# Mutating an antibody Fv against a PaREP1 domain protein

The surface covered by the antibody was a patchwork of helices and loops, with acidic and basic side chains interspersed among nonpolar ones. It belonged to a PaREP1 domain-containing protein from Thermoproteaceae.

Target sequence: MDGGSVVIELEKPWRDPEGYRRGRLLEAKYEAELALKFLEEGLYRNAAGKAFQAWKALLAALAVEHRDKLAERFKGVRTTRDGRRVHLADFVAAFMPTGYMLAVAKDLEEVAGLSLYDLTNLALSLHEFQYNGLDKSGVYSRYPFIDLVVEDIKRVANAVFEILRERNARYISK

Starting Fv: VH: QVQLVQSGAEVKKPGSSVKVSCKASGYIINLFSLNWVRQAPGQGLEWMGRVNFSNGKTDYAEKFKKRVTITADKSTSTAYMELSSLRSEDTAVYYCARISARPGASDYWGQGTLVTVSS VL: EIVLTQSPDFQSVTPKEKVTITCSANSAVYRIYWYQQKPDQSPKLWVHGAEYRDSGVPSRFSGSGSGTDFTLTINSLEAEDAATYYCHHYQNKVGTFGGGTKVEIK

All structures and binding outcomes were computed, and none was measured. Binder residues are labelled VH or VL and numbered sequentially along each chain; all others belong to the target. Each round was compared with the baseline, the best design up to that point. The first baseline, the starting Fv, could not be placed reliably on the target.

## Round 1: VH Y27N and VH Y108Q

By the model's reckoning, the VH Y27N/Y108Q variant was a weaker binder than the baseline. Aromatic rings in CDR-H1 and CDR-H3 gave way to smaller amides. Neither design had a dependable pose, so the loss could not be traced to contacts.

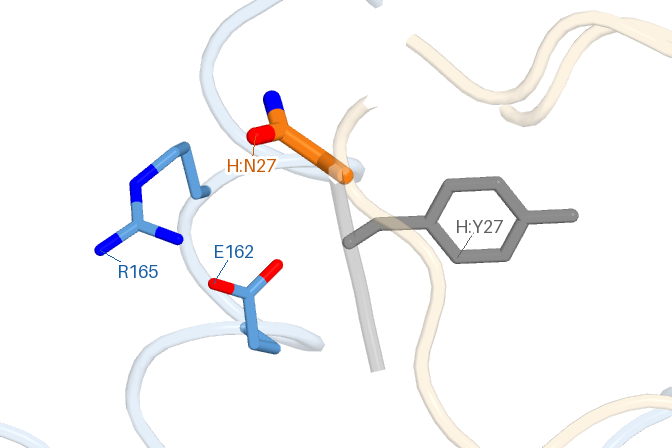
VH Y27N with target E162 and R165, showing the old side chain in gray, the new one in orange and target residues in blue. These views use one predicted model apiece and draw its polar contacts as dashes; a bond that most other predictions lack is treated as absent in the text.

## Round 2: VH S100Q

With VH S100Q, the binder was predicted to hold the target less avidly. Glutamine lengthened a polar side chain in CDR-H3, but its partners, if any, remained unknown.

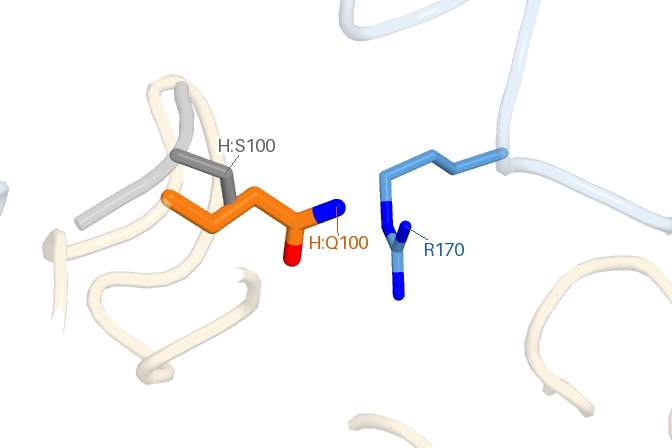
VH S100Q with target R170.

## Round 3: VH Y27H

Swapping in VH Y27H left a weaker binder in the calculation. Unlike asparagine, histidine preserved a ring at this CDR-H1 position, yet the pose stayed uncertain.

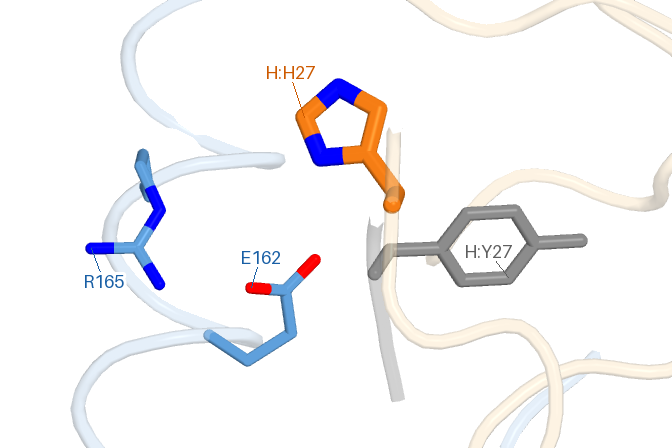
VH Y27H with target E162 and R165.

## Round 4: VH L31W

In the VH L31W variant, predicted recognition of the target was poorer than in the baseline. The bulky indole offered more nonpolar surface in CDR-H1, but no clear binding mode emerged.

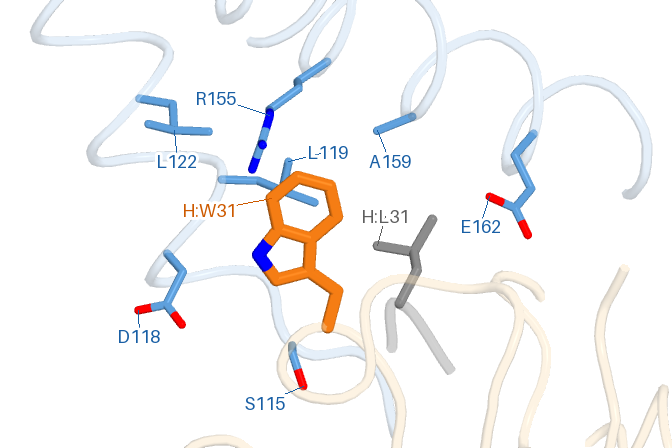
VH L31W with target S115, D118, L119, L122, R155, A159 and E162.

## Round 5: VH F32K

The model judged VH F32K a weaker binder than the baseline. A flexible, positively charged chain replaced a hydrophobic ring in CDR-H1, with no trustworthy contacts to explain the result.

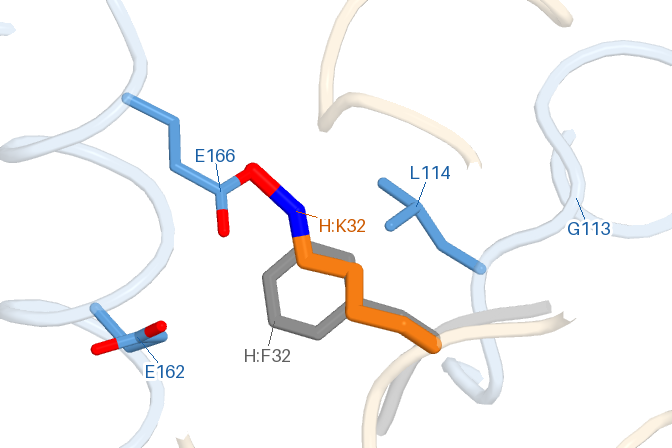
VH F32K with target G113, L114, E162 and E166.

## Round 6: VL E51I

With VL E51I, the Fv was expected to bind less avidly. CDR-L2 exchanged a negative charge for a branched hydrocarbon, and the placement remained ambiguous.

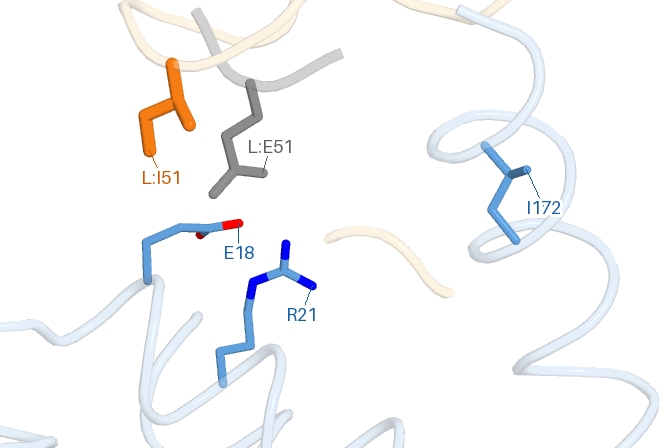
VL E51I with target E18, R21 and I172.

## Round 7: VH F32Y

Introducing VH F32Y weakened modelled binding. The mutation added only a hydroxyl to the ring, whose surroundings were still unresolved.

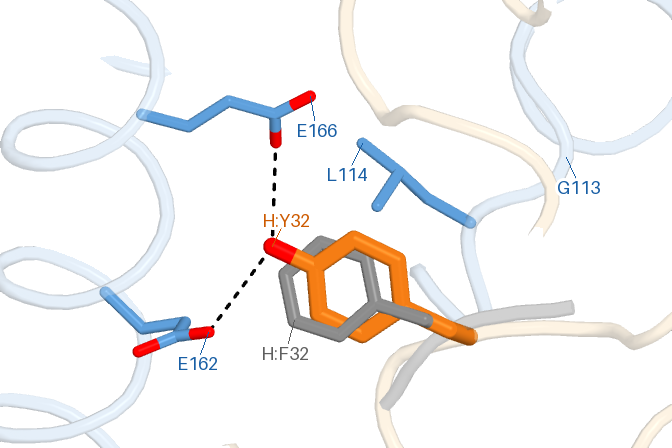
VH F32Y with target G113, L114, E162 and E166.

## Round 8: VH G104Y and VL E51T

In the VH G104Y/VL E51T variant, computed recognition fell below the baseline. CDR-H3 lost a flexible glycine and CDR-L2 a charge. Without a settled pose, neither could be singled out.

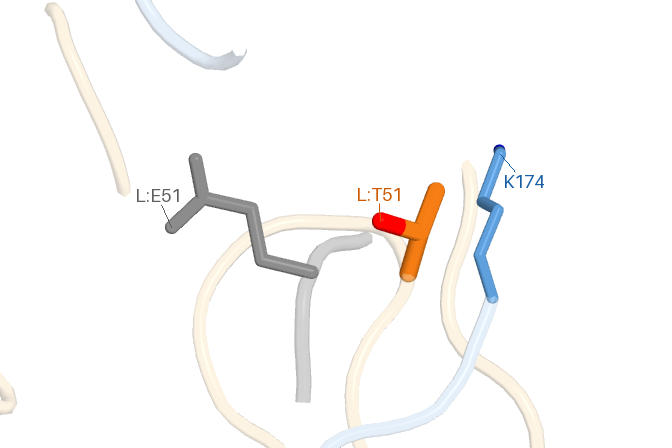
VL E51T with target K174, the old binder superimposed on the new pose.

## Round 9: VH G26Y and VL K93N

By the model's estimate, the VH G26Y/VL K93N variant was weaker than the baseline. It added a ring to CDR-H1 and removed a positive charge from CDR-L3, again without a reliable interface to interpret.

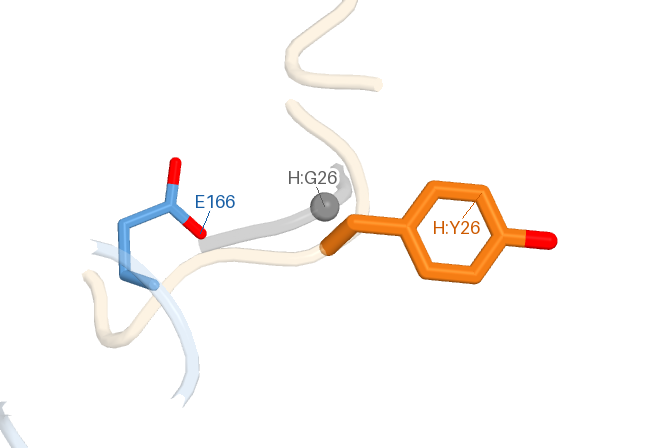
VH G26Y with target E166, the old binder superimposed on the new pose.

## Round 10: VL R53L and VL D54V

With VL R53L and D54V, predicted binding was less avid. Adjacent charged residues in CDR-L2 became hydrophobic, and the Fv's position stayed in doubt.

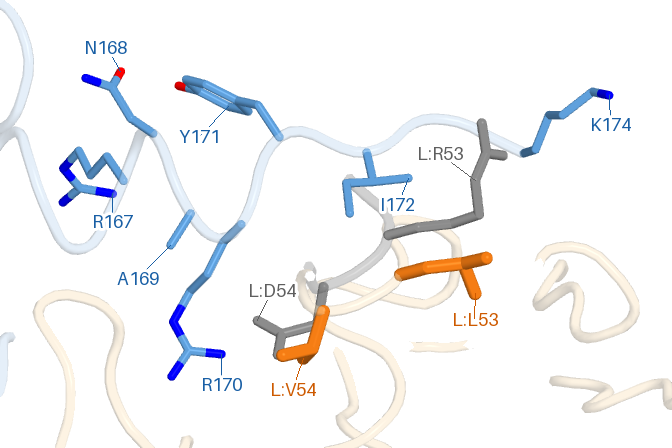
VL R53L and D54V with target R167, N168, A169, R170, Y171, I172 and K174.

## Round 11: VH A101Y and VL D54V

Swapping in VH A101Y and VL D54V gave a weaker predicted binder. The CDR-L2 valine was now paired with a larger CDR-H3 side chain, but no firm pose accounted for the decline. The starting Fv remained the baseline.

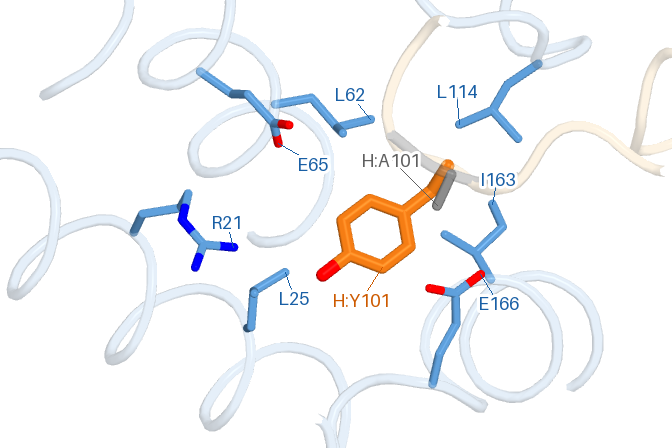
VH A101Y with target R21, L25, L62, E65, L114, I163 and E166.

## Round 12: VH N30T and VH N52L

In the VH N30T/N52L variant, predicted recognition was greatly improved over the baseline. Where the asparagines had had no assignable partners, a defined interface appeared. VH T30 in CDR-H1 only grazed S115, while VH L52 in CDR-H2 lay against E109, L114 and S115.

Leucine plausibly suited this spot because it could cover L114 and the hydrocarbon portions of nearby polar residues without burying an amide. Neither mutation was tried alone, however, so the credit belonged to the pair. Both entered the new baseline.

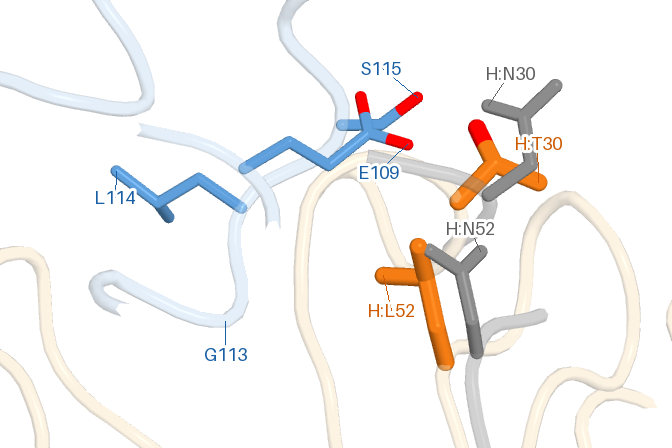
VH N52L and N30T with target E109, G113, L114 and S115.

## Round 13: VH F32Y and VH G104Y

By the model's reckoning, the VH F32Y/G104Y variant was a far weaker binder than the baseline. VH F32 had nestled against L114, E162 and I163, whereas VH G104 had made no consistent target contact. With both tyrosines present, the defined pose disappeared. Disturbed packing at the former position or a stiffer CDR-H3 could have been responsible, and the pair was discarded.

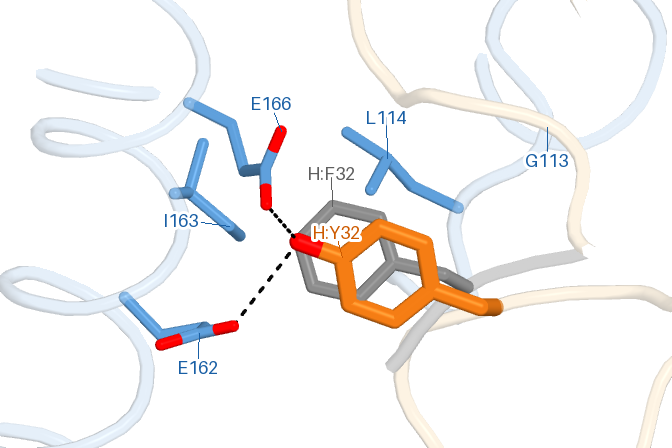
VH F32Y with target G113, L114, E162, I163 and E166.

## Round 14: VH R102Q

With VH R102Q, the binder was predicted to hold the target more avidly. The CDR-H3 arginine had formed a salt bridge with E65, but had also sat near the similarly charged R21. Glutamine gave up the bridge and merely brushed R21 and L25.

Elsewhere, VL Y30 gained a hydrogen bond to E18 and VL S55 settled against N168, while VH P103 lost contact with H66 and A112. Relief from repulsion, together with these adjustments, probably outweighed the lost bridge. The mutation joined the baseline.

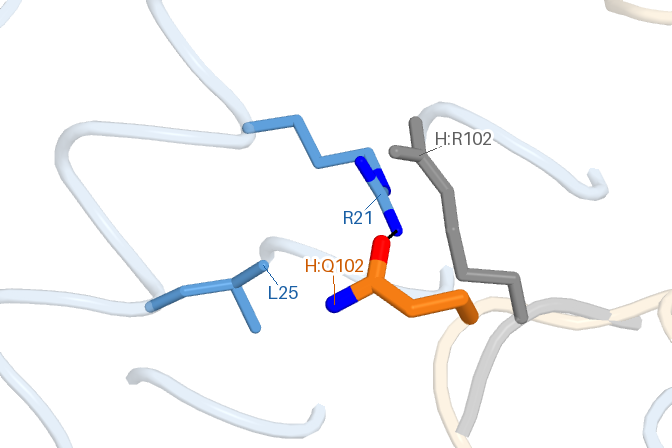
VH R102Q with target R21 and L25, the old binder superimposed on the new pose.

## Round 15: VH S33Y

Swapping in VH S33Y left a weaker binder in the model. The CDR-H1 serine had hydrogen-bonded to the backbone of G113 through both its main chain and its hydroxyl. Tyrosine kept the main-chain bond and the packing but lost the side-chain bond.

VH L52 also lost its packing against E109 and L114, suggesting that the ring crowded this region. A new VH R98 salt bridge to E162 and a VH I99 contact with G113 evidently did not compensate, so serine stayed.

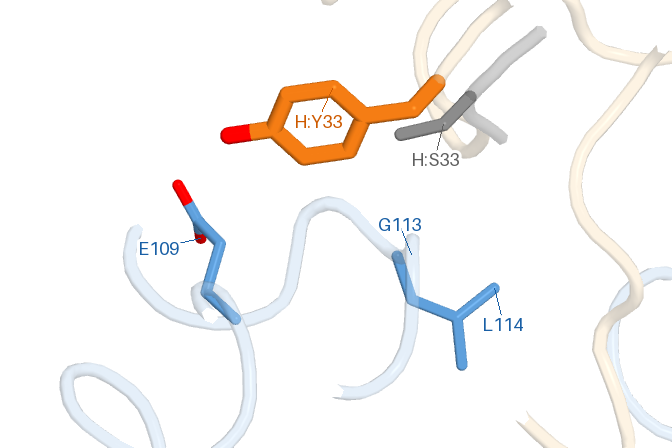
VH S33Y with target E109, G113 and L114.

## Round 16: VH F32Y

With VH F32Y alone, predicted recognition was far poorer than in the baseline. Tyrosine still met L114 and E162 but lost phenylalanine's contact with I163, and the salt bridge from VH D107 to R167 broke. The hydroxyl probably fitted poorly beside these nonpolar side chains and shifted the interface. On this baseline, no accompanying mutation was needed for a large loss.

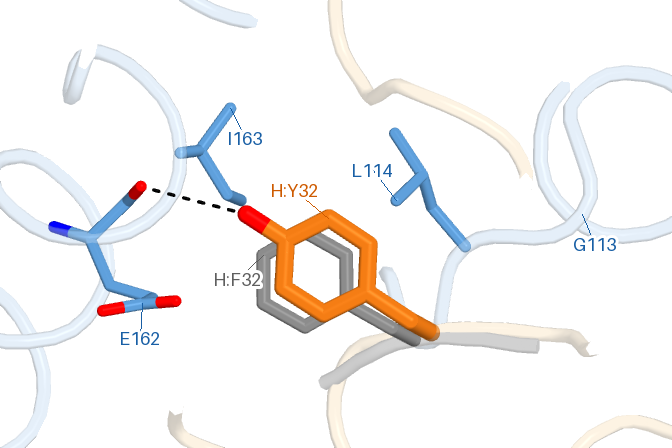
VH F32Y with target G113, L114, E162 and I163.

## Round 17: VH F32H

The model rated VH F32H a weaker binder than the baseline. Histidine kept the packing against L114 and E162 and added a hydrogen bond to E162, but it too lost I163. VH R98 gained a salt bridge to E162 and VL Y52 touched R22, while the VH I28 backbone bond to E162 and the VH D107 bridge to R167 vanished.

Every replacement tried for VH F32 was more polar and fared worse, suggesting that nonpolar packing mattered more here than an extra hydrogen bond. Phenylalanine was retained.

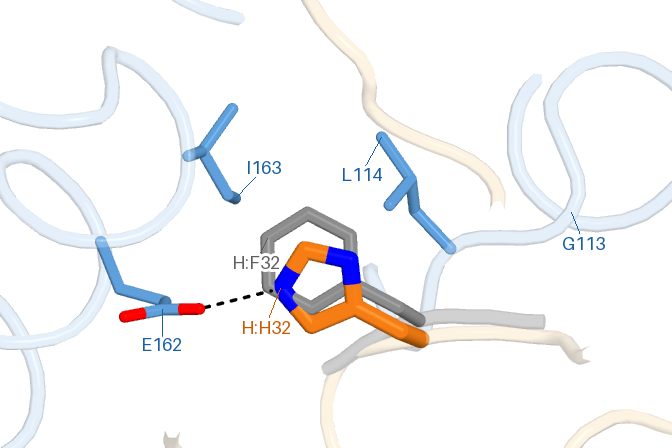
VH F32H with target G113, L114, E162 and I163.

## The final design

The best design was that of round 14, carrying VH N30T, N52L and R102Q. It had a confidently modelled interface and was predicted to bind far better than the starting Fv.

Final Fv: VH: QVQLVQSGAEVKKPGSSVKVSCKASGYIITLFSLNWVRQAPGQGLEWMGRVLFSNGKTDYAEKFKKRVTITADKSTSTAYMELSSLRSEDTAVYYCARISAQPGASDYWGQGTLVTVSS VL: EIVLTQSPDFQSVTPKEKVTITCSANSAVYRIYWYQQKPDQSPKLWVHGAEYRDSGVPSRFSGSGSGTDFTLTINSLEAEDAATYYCHHYQNKVGTFGGGTKVEIK

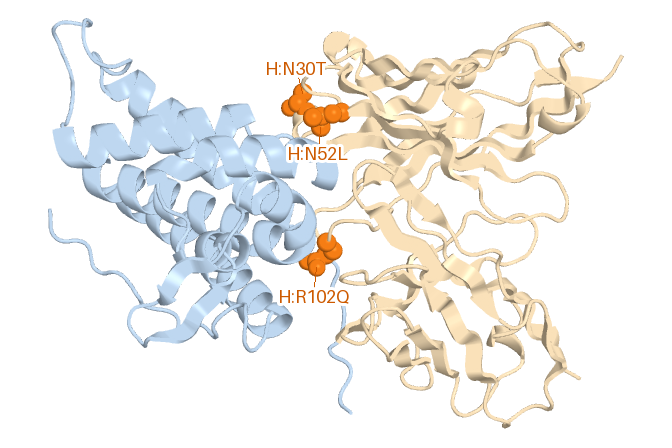
The final complex, with the target pale blue, the binder pale orange and side chains that differ from the start as orange spheres.

## What the target wanted from a binder

The predictions favored nonpolar packing around L114, with phenylalanine at VH 32 reaching I163 and leucine at VH 52, introduced alongside VH T30. Between them, a small serine at VH 33 bonded to the G113 backbone. At VH 102, beside R21, neutral glutamine was preferred to arginine.

Other modelled contacts were less directly tested. VH L31 packed against A159 and E162, and VH A101 against I163. VL Y52 and the VL R53 backbone engaged the loop from A169 to I172. Acidic VH D107 and VL D54 paired with R167, while basic VL R31 and K93 paired with E18 and E110, respectively.

The predictions argued against polar groups at VH 32, bulk at VH 33 and positive charge at VH 102, even when such residues brought a hydrogen bond or salt bridge with them.